The target is an RNA-binding protein from Betaproteobacteria bacterium.

Target sequence: MIKLDLAHLSREDLENAVMERCSQFGSVSQVVIVQDSANYTFALAAVEMSTAAEKMAVLRNLGDSLVDDTVVIRIEQQ

Starting nanobody (VHH), numbered sequentially along the chain: QVQLQESGGGLVQPGGSLRLSCAASGSNFKIRITGWYRQVPGKERELVATILSDGHTNFADSARGRFTISRGNAKNTVYLQMNNLKPEDTAVYYCWSLVKSYVFSSTWGQGTQVTVSS

The predicted pose of the binder on its target:
């Protein structure tokens, strides 16, 4: 789980913040944001890492769930 | 390529219930996330609920406790059960999905109108 300022960060800013946090664990292939732009209650980030080991590291440190082979991270409003 | 078709919208009295359906069709796709959004004219689309392919769910505060989201036995249909409906739930409801083939891609349904009025 990650806390970010959903009310003031753009989709691109959210993607970049998640990318930065996940890159501590390896090479990030893709980040996609599912965002509530109207009420700023929560967002989800679907993250793809280059290797299985990196993916597991992200899941352990930041992730809320592993959906098939995709790590999903919950973003809460800080 | 994935196509989404919503159904189940309509007119309902305050306090009533509706069940929306989102049927996914197409080939060579795996759905990772399905979500329901709603939009009131003149406002941005608001995320209502999500369901991940493993069954994990998330809800906006406005929906928590009144709505549930579930997946059908065939796994190509997602339902939004809306209970204790209020006039402020009036909106066009859109189904959205994040799918994975080689990369992530997303798609929207056409929308279904929900009107809560006496």
């Amino acid at each position: 789980m990650i806390k970010l300022d959903l009310a003031h960060l753009s989709r691109e800013d959210l993607e970049n913040a998640v990318m930065e946090r996940c890159s501590q664990f390896g090479s990030v292939s893709q980040v996609v944001i599912v965002q509530d732009s109207a009420n700023y209650t929560f967002a989800l980030a679907a993250v793809e890492m280059s290797t299985a080991a990196e993916k597991m590291a992200v899941l352990r440190n930041l992730g809320d769930s592993l959906v098939d082979d995709t790590v999903v991270i919950r973003i809460e409003q800080q | 390529q994935v196509q989404l078709q919503e159904s189940g919208g309509g007119l309902v009295q305050p306090g009533g219930s509706l069940r929306l359906s989102c049927a996914a069709s197409g080939s060579n796709f795996k759905i990772r996330i399905t979500g329901w959004y709603r939009q009131v004219p003149g406002k941005e689309r608001e995320l209502v609920a999500t369901i991940l392919s493993d069954g994990h769910t998330n809800f906006a505060d406005s929906a928590r406790g009144r709505f549930t989201i579930s997946r059908g036995n065939a796994k190509n249909t997602v339902y939004l059960q809306m209970n204790n409906l209020k006039p402020e739930d009036t909106a066009v409801y859109y189904c959205w999905s994040l799918v994975k083939s080689y990369v992530f891609s997303s798609t929207w349904g056409q929308g279904t109108q929900v009107t809560v009025s006496s």

All structures and binding outcomes here are computed, not measured.

## Mutant 1

The CDR3 edits are L to I at position 98 and V to I at position 103. The mutant is predicted to bind worse than the starting design, which remains the template. Originally L98 rests against target V32, while V103 only grazes target Q30. The mutant cannot be placed reliably, so its contacts are unknown. Even these conservative edits may disturb a close fit.

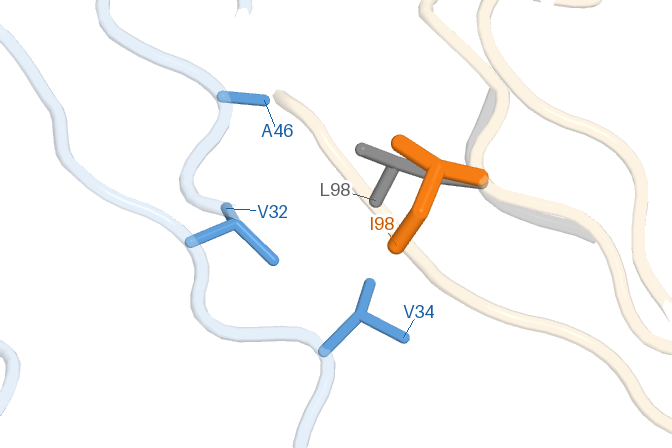
L to I at position 98 near target V32, V34 and A46, with the old side chain gray, the new one orange and target residues blue. Each close-up shows one of several predicted models, with close polar atoms joined by dashes; the description keeps to bonds found in a majority of the models.

## Mutant 2

This mutant changes R to S at position 32 (CDR1), N to Q at 58 (CDR2), and W to Y at 96 and L to M at 98 (CDR3). Predicted binding is much weaker. Serine cannot reproduce R32's salt bridges to target D68 and D69. The other edits alter residues lying against target F42, V34 and V32, respectively. With no dependable pose, the cause stays uncertain.

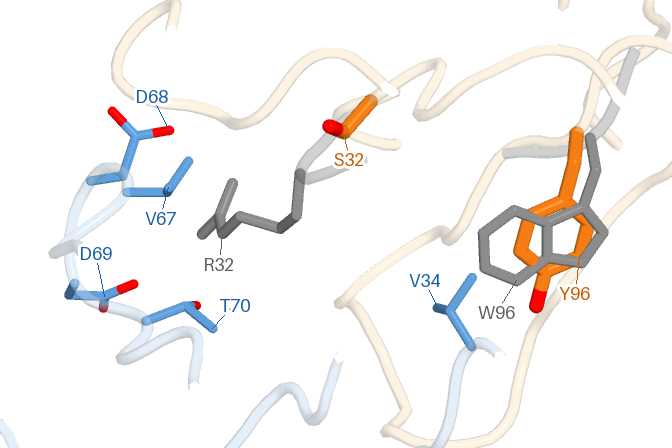
R to S at position 32 and W to Y at 96, laid onto the template's pose near target V34, D68 and D69.

## Mutant 3

The edits are T to E at position 50 (CDR2), and L to F at 98 and F to V at 104 (CDR3). The mutant is far inferior by the score. Its placement is unreliable, but each edit carries a plausible cost. E50 brings charge to a position facing hydrophobic target L44, and F98 adds bulk near target V32. Valine is probably too short to replace F104 against target Q30, V32, A46, E48 and T70.

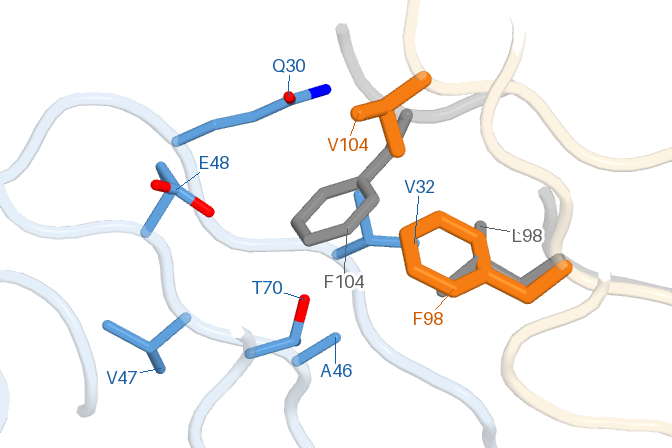
F to V at position 104 and L to F at 98, laid onto the template's pose near target Q30, V32 and E48.

## Mutant 4

Here the edits are F to W at position 59 (CDR2) and F to L at 104 (CDR3). This mutant is predicted to bind much better and becomes the template. L104 keeps the backbone hydrogen bond to target Q30 and still nestles against target Q30, V32 and E48. Either ring at position 59 only brushes target F42. Leucine may fit these target strands more comfortably than phenylalanine, though the contacts show no gain and neither edit is isolated.

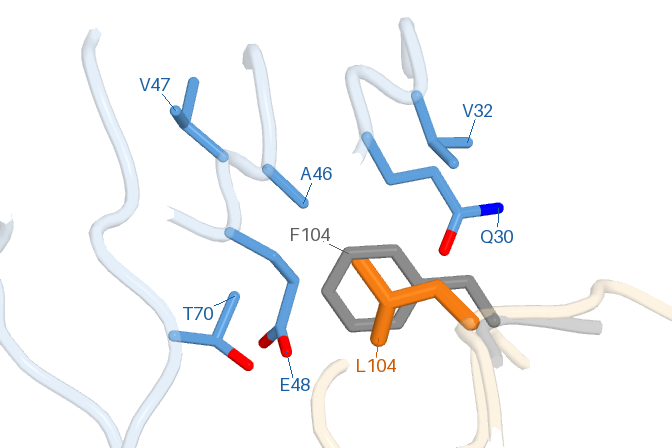
F to L at position 104, with target Q30, V32, A46, E48 and T70.

## Mutant 5

Isoleucine enters three times: T to I at position 50 (CDR2), and V to I at 103 and L to I at 104 (CDR3). Predicted binding is weaker. I50 meets target L44 more fully, and position 103 still only skims target Q30. I104 keeps the backbone hydrogen bond but no longer packs against Q30, and framework Y37 loses its hydrogen bond to the backbone of target Q35. Branching next to the backbone may suit position 104 poorly.

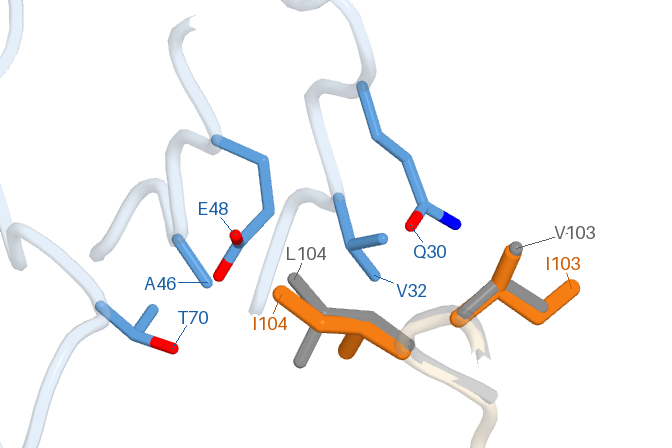
L to I at position 104 and V to I at 103, with target Q30, V32 and E48.

## Mutant 6

The edits are R to I at position 32 (CDR1), N to H at 58 (CDR2) and V to R at 103 (CDR3). The mutant is superior by the score and becomes the template. I32 gives up the salt bridges to target D68 and D69 and sits against target V67 and T70, while binder I33 now meets target V72. H58 trades a hydrogen bond to target R74 for contact with L44, keeping F42. The longer R103 lies against target Q30. Together, the added packing seems to outweigh the lost polar bonds.

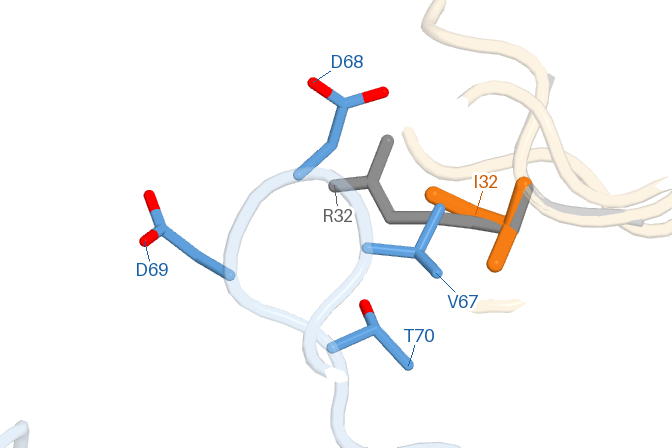
R to I at position 32, with target V67, D68, D69 and T70.

## Mutant 7

This mutant changes I to V at position 31 (CDR1), D to N at 54 (CDR2) and S to E at 106 (CDR3). Predicted binding is about the same, so the template stays. Positions 31 and 54 remain marginal to the interface. E106, unlike the serine, reaches the target, forming a salt bridge with R11 and touching V32. Binder K100 meanwhile loses its packing against target E48, possibly offsetting that gain.

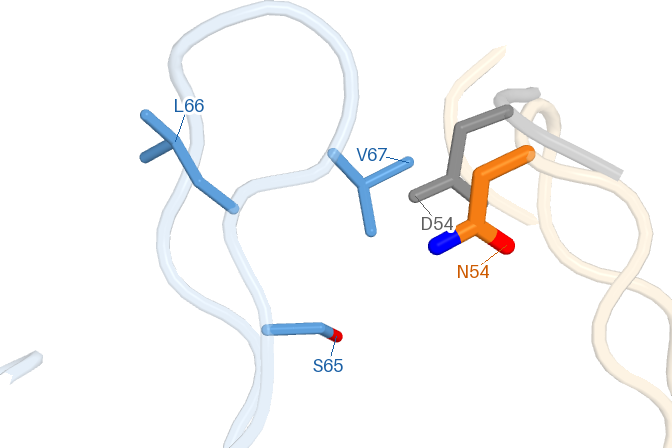
D to N at position 54, with target S65, L66 and V67.

## Mutant 8

Both edits lie in CDR2: S to N at position 53 and W to F at 59. The mutant is predicted to bind worse. N53 preserves serine's hydrogen bond to target D68, and position 59 stays at the fringe of target F42. The edited residues' contacts therefore explain little, although binder I33 loses its hydrophobic contact with target V72.

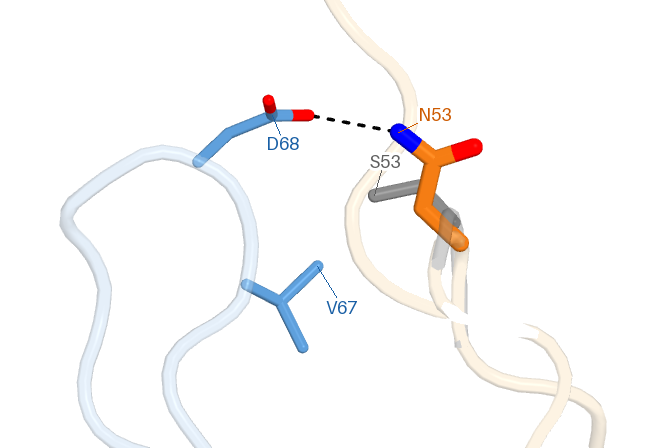
S to N at position 53, with target V67 and D68.

## Mutant 9

The CDR3 edits are Y to R at position 102, S to E at 105 and S to E at 106. By the score, the mutant is level with the template and does not replace it. Positions 102 and 105 make no lasting target contact before or after. E106 again pairs with target R11 and touches V32, and binder K30 gains a salt bridge to target D68. These charge pairs may be too exposed to water to add much.

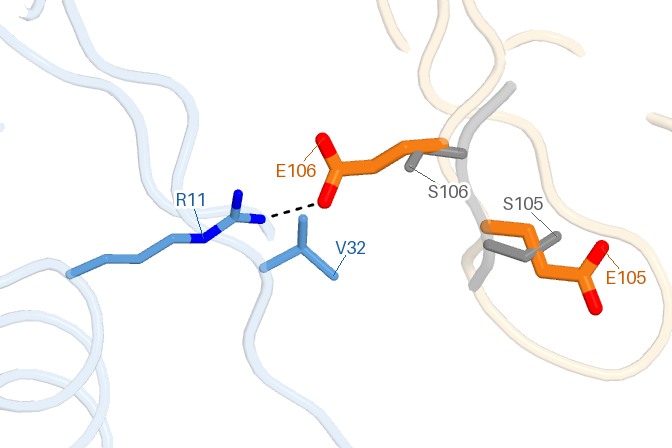
S to E at positions 105 and 106, with target R11 and V32.

## Mutant 10

The edits are I to Y at position 32 (CDR1), and L to F at 52 and S to R at 53 (CDR2). Predicted binding is far weaker. Y32 adds a hydrogen bond to target D68, while R53 loses one and leans on V67 instead. F52 keeps target V72 but exchanges V67 for L44. Binder K100 and R103 lose their packing against target E48 and Q30, suggesting that the larger side chains shift the binder enough to loosen CDR3.

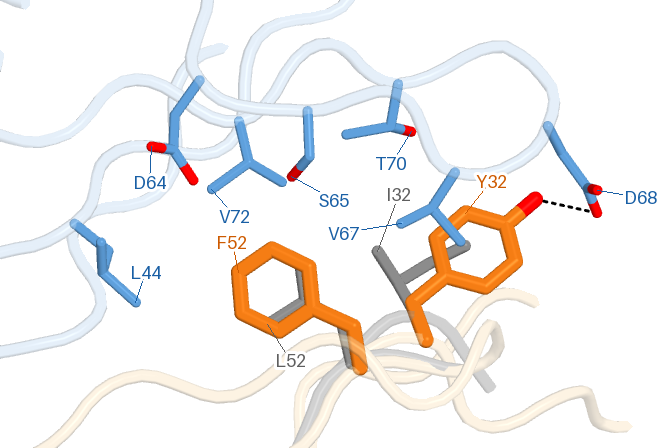
I to Y at position 32 and L to F at 52, with target L44, V67, D68 and V72.

## Mutant 11

This mutant changes I to N at position 31 (CDR1) and R to T at 103 (CDR3). It is inferior by the score. Position 31 makes only glancing contact with target D68 either way. The short T103 scarcely reaches target Q30, where arginine lay alongside it. That loss may contribute, but so could a polar residue unsettling CDR1.

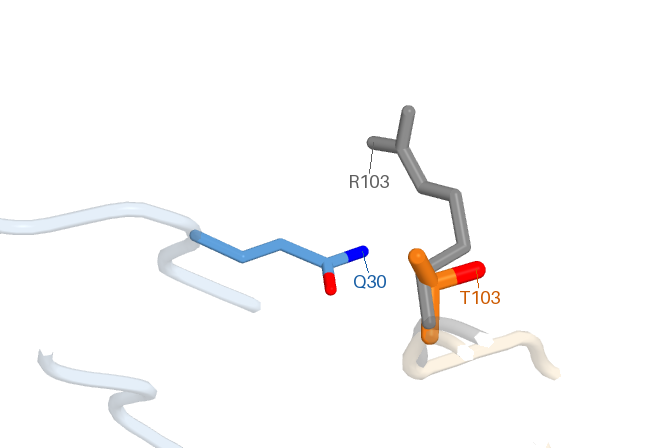
R to T at position 103, with target Q30.

## Mutant 12

The edits are K to R at position 30 (CDR1), and H to V at 56 and W to F at 59 (CDR2). Predicted binding is essentially unchanged, and the template is kept. R30 adds a salt bridge to lysine's existing contact with target D68, while binder K100 loses packing against target E48. Positions 56 and 59 still only brush target S65 and F42. Tryptophan thus looks dispensable at 59, pointing tentatively to L104 in mutant 4 and N53 in mutant 8.

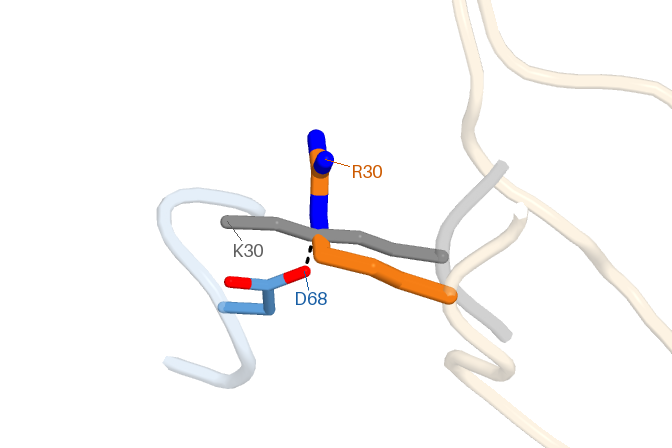
K to R at position 30, with target D68.

## Mutant 13

Here the edits are K to Y at position 30 (CDR1), L to I at 52 and H to V at 58 (CDR2), and R to S at 103 (CDR3). The mutant is predicted to bind about as well as the template, which stays. Y30 maintains contact with target D68. I52 moves from target V67 to L44, keeping V72, and may compensate for V58 no longer reaching L44. S103 loses most contact with target Q30, so arginine appears nonessential there.

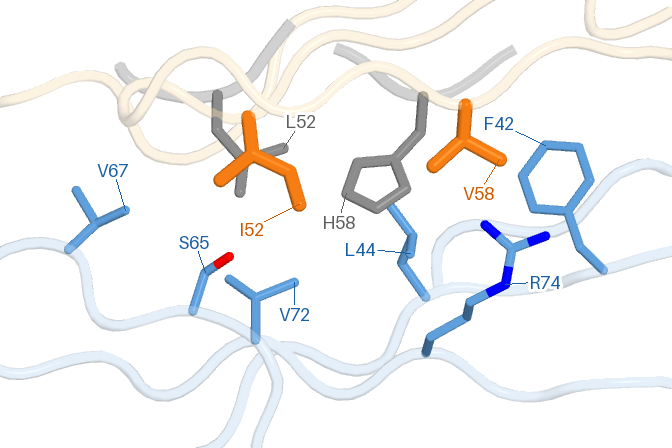
L to I at position 52 and H to V at 58, with target F42, L44, V67 and V72.

## Mutant 14

The edits are I to R at position 31 and I to M at 32 (CDR1), and K to Q at 100 and L to V at 104 (CDR3). The mutant is predicted to bind much worse. R31 stays clear of the target, and M32 preserves contact with target V67 and T70. Q100 replaces a salt bridge to target E48 with a hydrogen bond. V104 loses the backbone hydrogen bond to target Q30 and most of its packing, and R103 also loosens from Q30. CDR3's weakened hold probably outweighs new contacts elsewhere with target D64, S65 and D68.

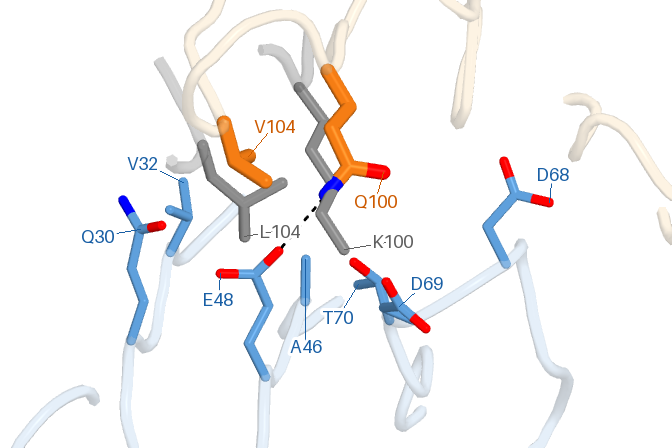
L to V at position 104 and K to Q at 100, with target Q30, V32, A46 and E48.

## Mutant 15

This mutant changes K to R at position 30 and I to V at 31 (CDR1), D to N at 54 (CDR2), and S to E at 105 (CDR3). Predicted binding is stronger, making it the template. R30 again forms a salt bridge with target D68. V31 and E105 stay off the target, while N54 skirts target S65, L66 and V67 and removes a negative charge near that acidic region. Each edit has appeared in a neutral mutant, so the benefit may depend on the combination.

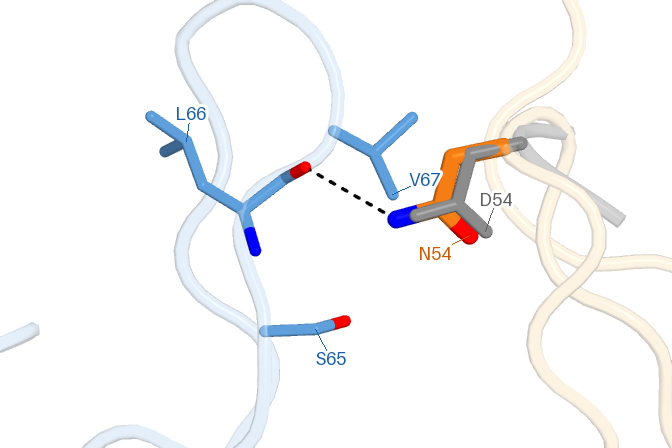
D to N at position 54, with target S65, L66 and V67.

## Mutant 16

The edits are I to Y at position 32 (CDR1), and N to Y at 54 and H to W at 58 (CDR2). By the score, the mutant is far inferior. Both tyrosines hydrogen-bond to target D68. W58 keeps target F42 and L44 but loses the hydrogen bonds that H58 makes to target D64 and R74 in this template. Binder R30 and K100 lose packing against target D68 and E48. As in mutant 10, added bulk may disrupt the wider fit.

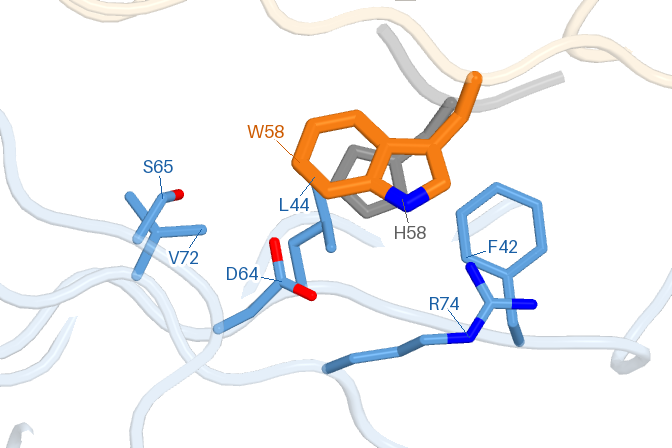
H to W at position 58, with target F42, L44, D64 and R74.

## Mutant 17

The edits are L to R at position 52, H to D at 56 and H to N at 58 (CDR2), and Y to R at 102 (CDR3). Predicted binding is comparable, so the template stays. R52 retains contact with target V67 and V72, adding a salt bridge to D64 and a hydrogen bond to S65. This may offset losing both histidines' hydrogen bonds to target D64 and position 58's contacts with L44 and R74. Position 102 remains away from the target.

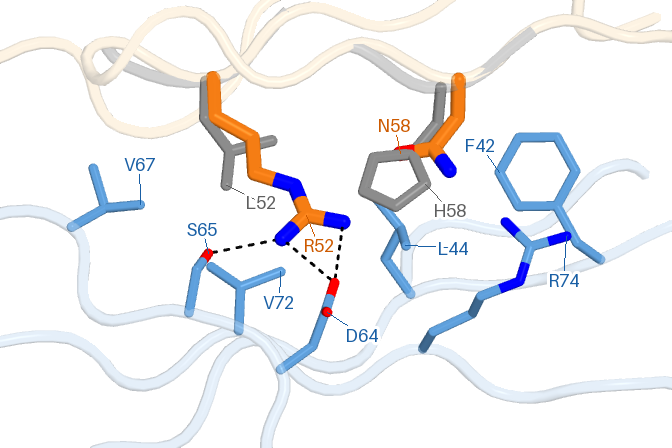
L to R at position 52 and H to N at 58, with target D64, S65, V67, V72 and R74.

## The final design

Mutant 15 is the best overall. It carries the edits of mutants 4, 6 and 15, has a confidently modelled interface and is predicted to bind much better than the starting design.

Final sequence: QVQLQESGGGLVQPGGSLRLSCAASGSNFRVIITGWYRQVPGKERELVATILSNGHTHWADSARGRFTISRGNAKNTVYLQMNNLKPEDTAVYYCWSLVKSYRLESTWGQGTQVTVSS

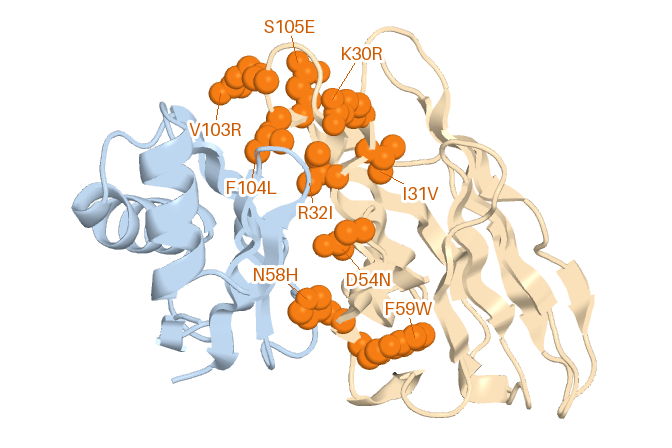
The whole final complex, with the target pale blue, the binder pale orange and side chains that differ from the start as orange spheres.

## What the predictions favor

The predictions favor close hydrophobic packing on the target's strands. In CDR3, binder W96 and L98 cover target V34 and V32, L104 fits among target Q30, V32, A46 and E48, and K100 supplies a positive partner for E48. Framework Y37 and residues 44 to 47 hold target Q35 to A38.

Around target V67, T70 and V72, the preferred residues are aliphatic: binder I32, I33 and L52, although position 52 also accommodates isoleucine or arginine in neutral mutants. Binder R30 pairs with target D68. H58 combines packing against target F42 and L44 with hydrogen bonds to D64 and R74.

The predictions discourage replacing L98, valine or isoleucine at 104, and tyrosine at 32, though these edits always come with others. An extra salt bridge or hydrogen bond alone is no assurance of stronger predicted binding, especially when packing is lost elsewhere.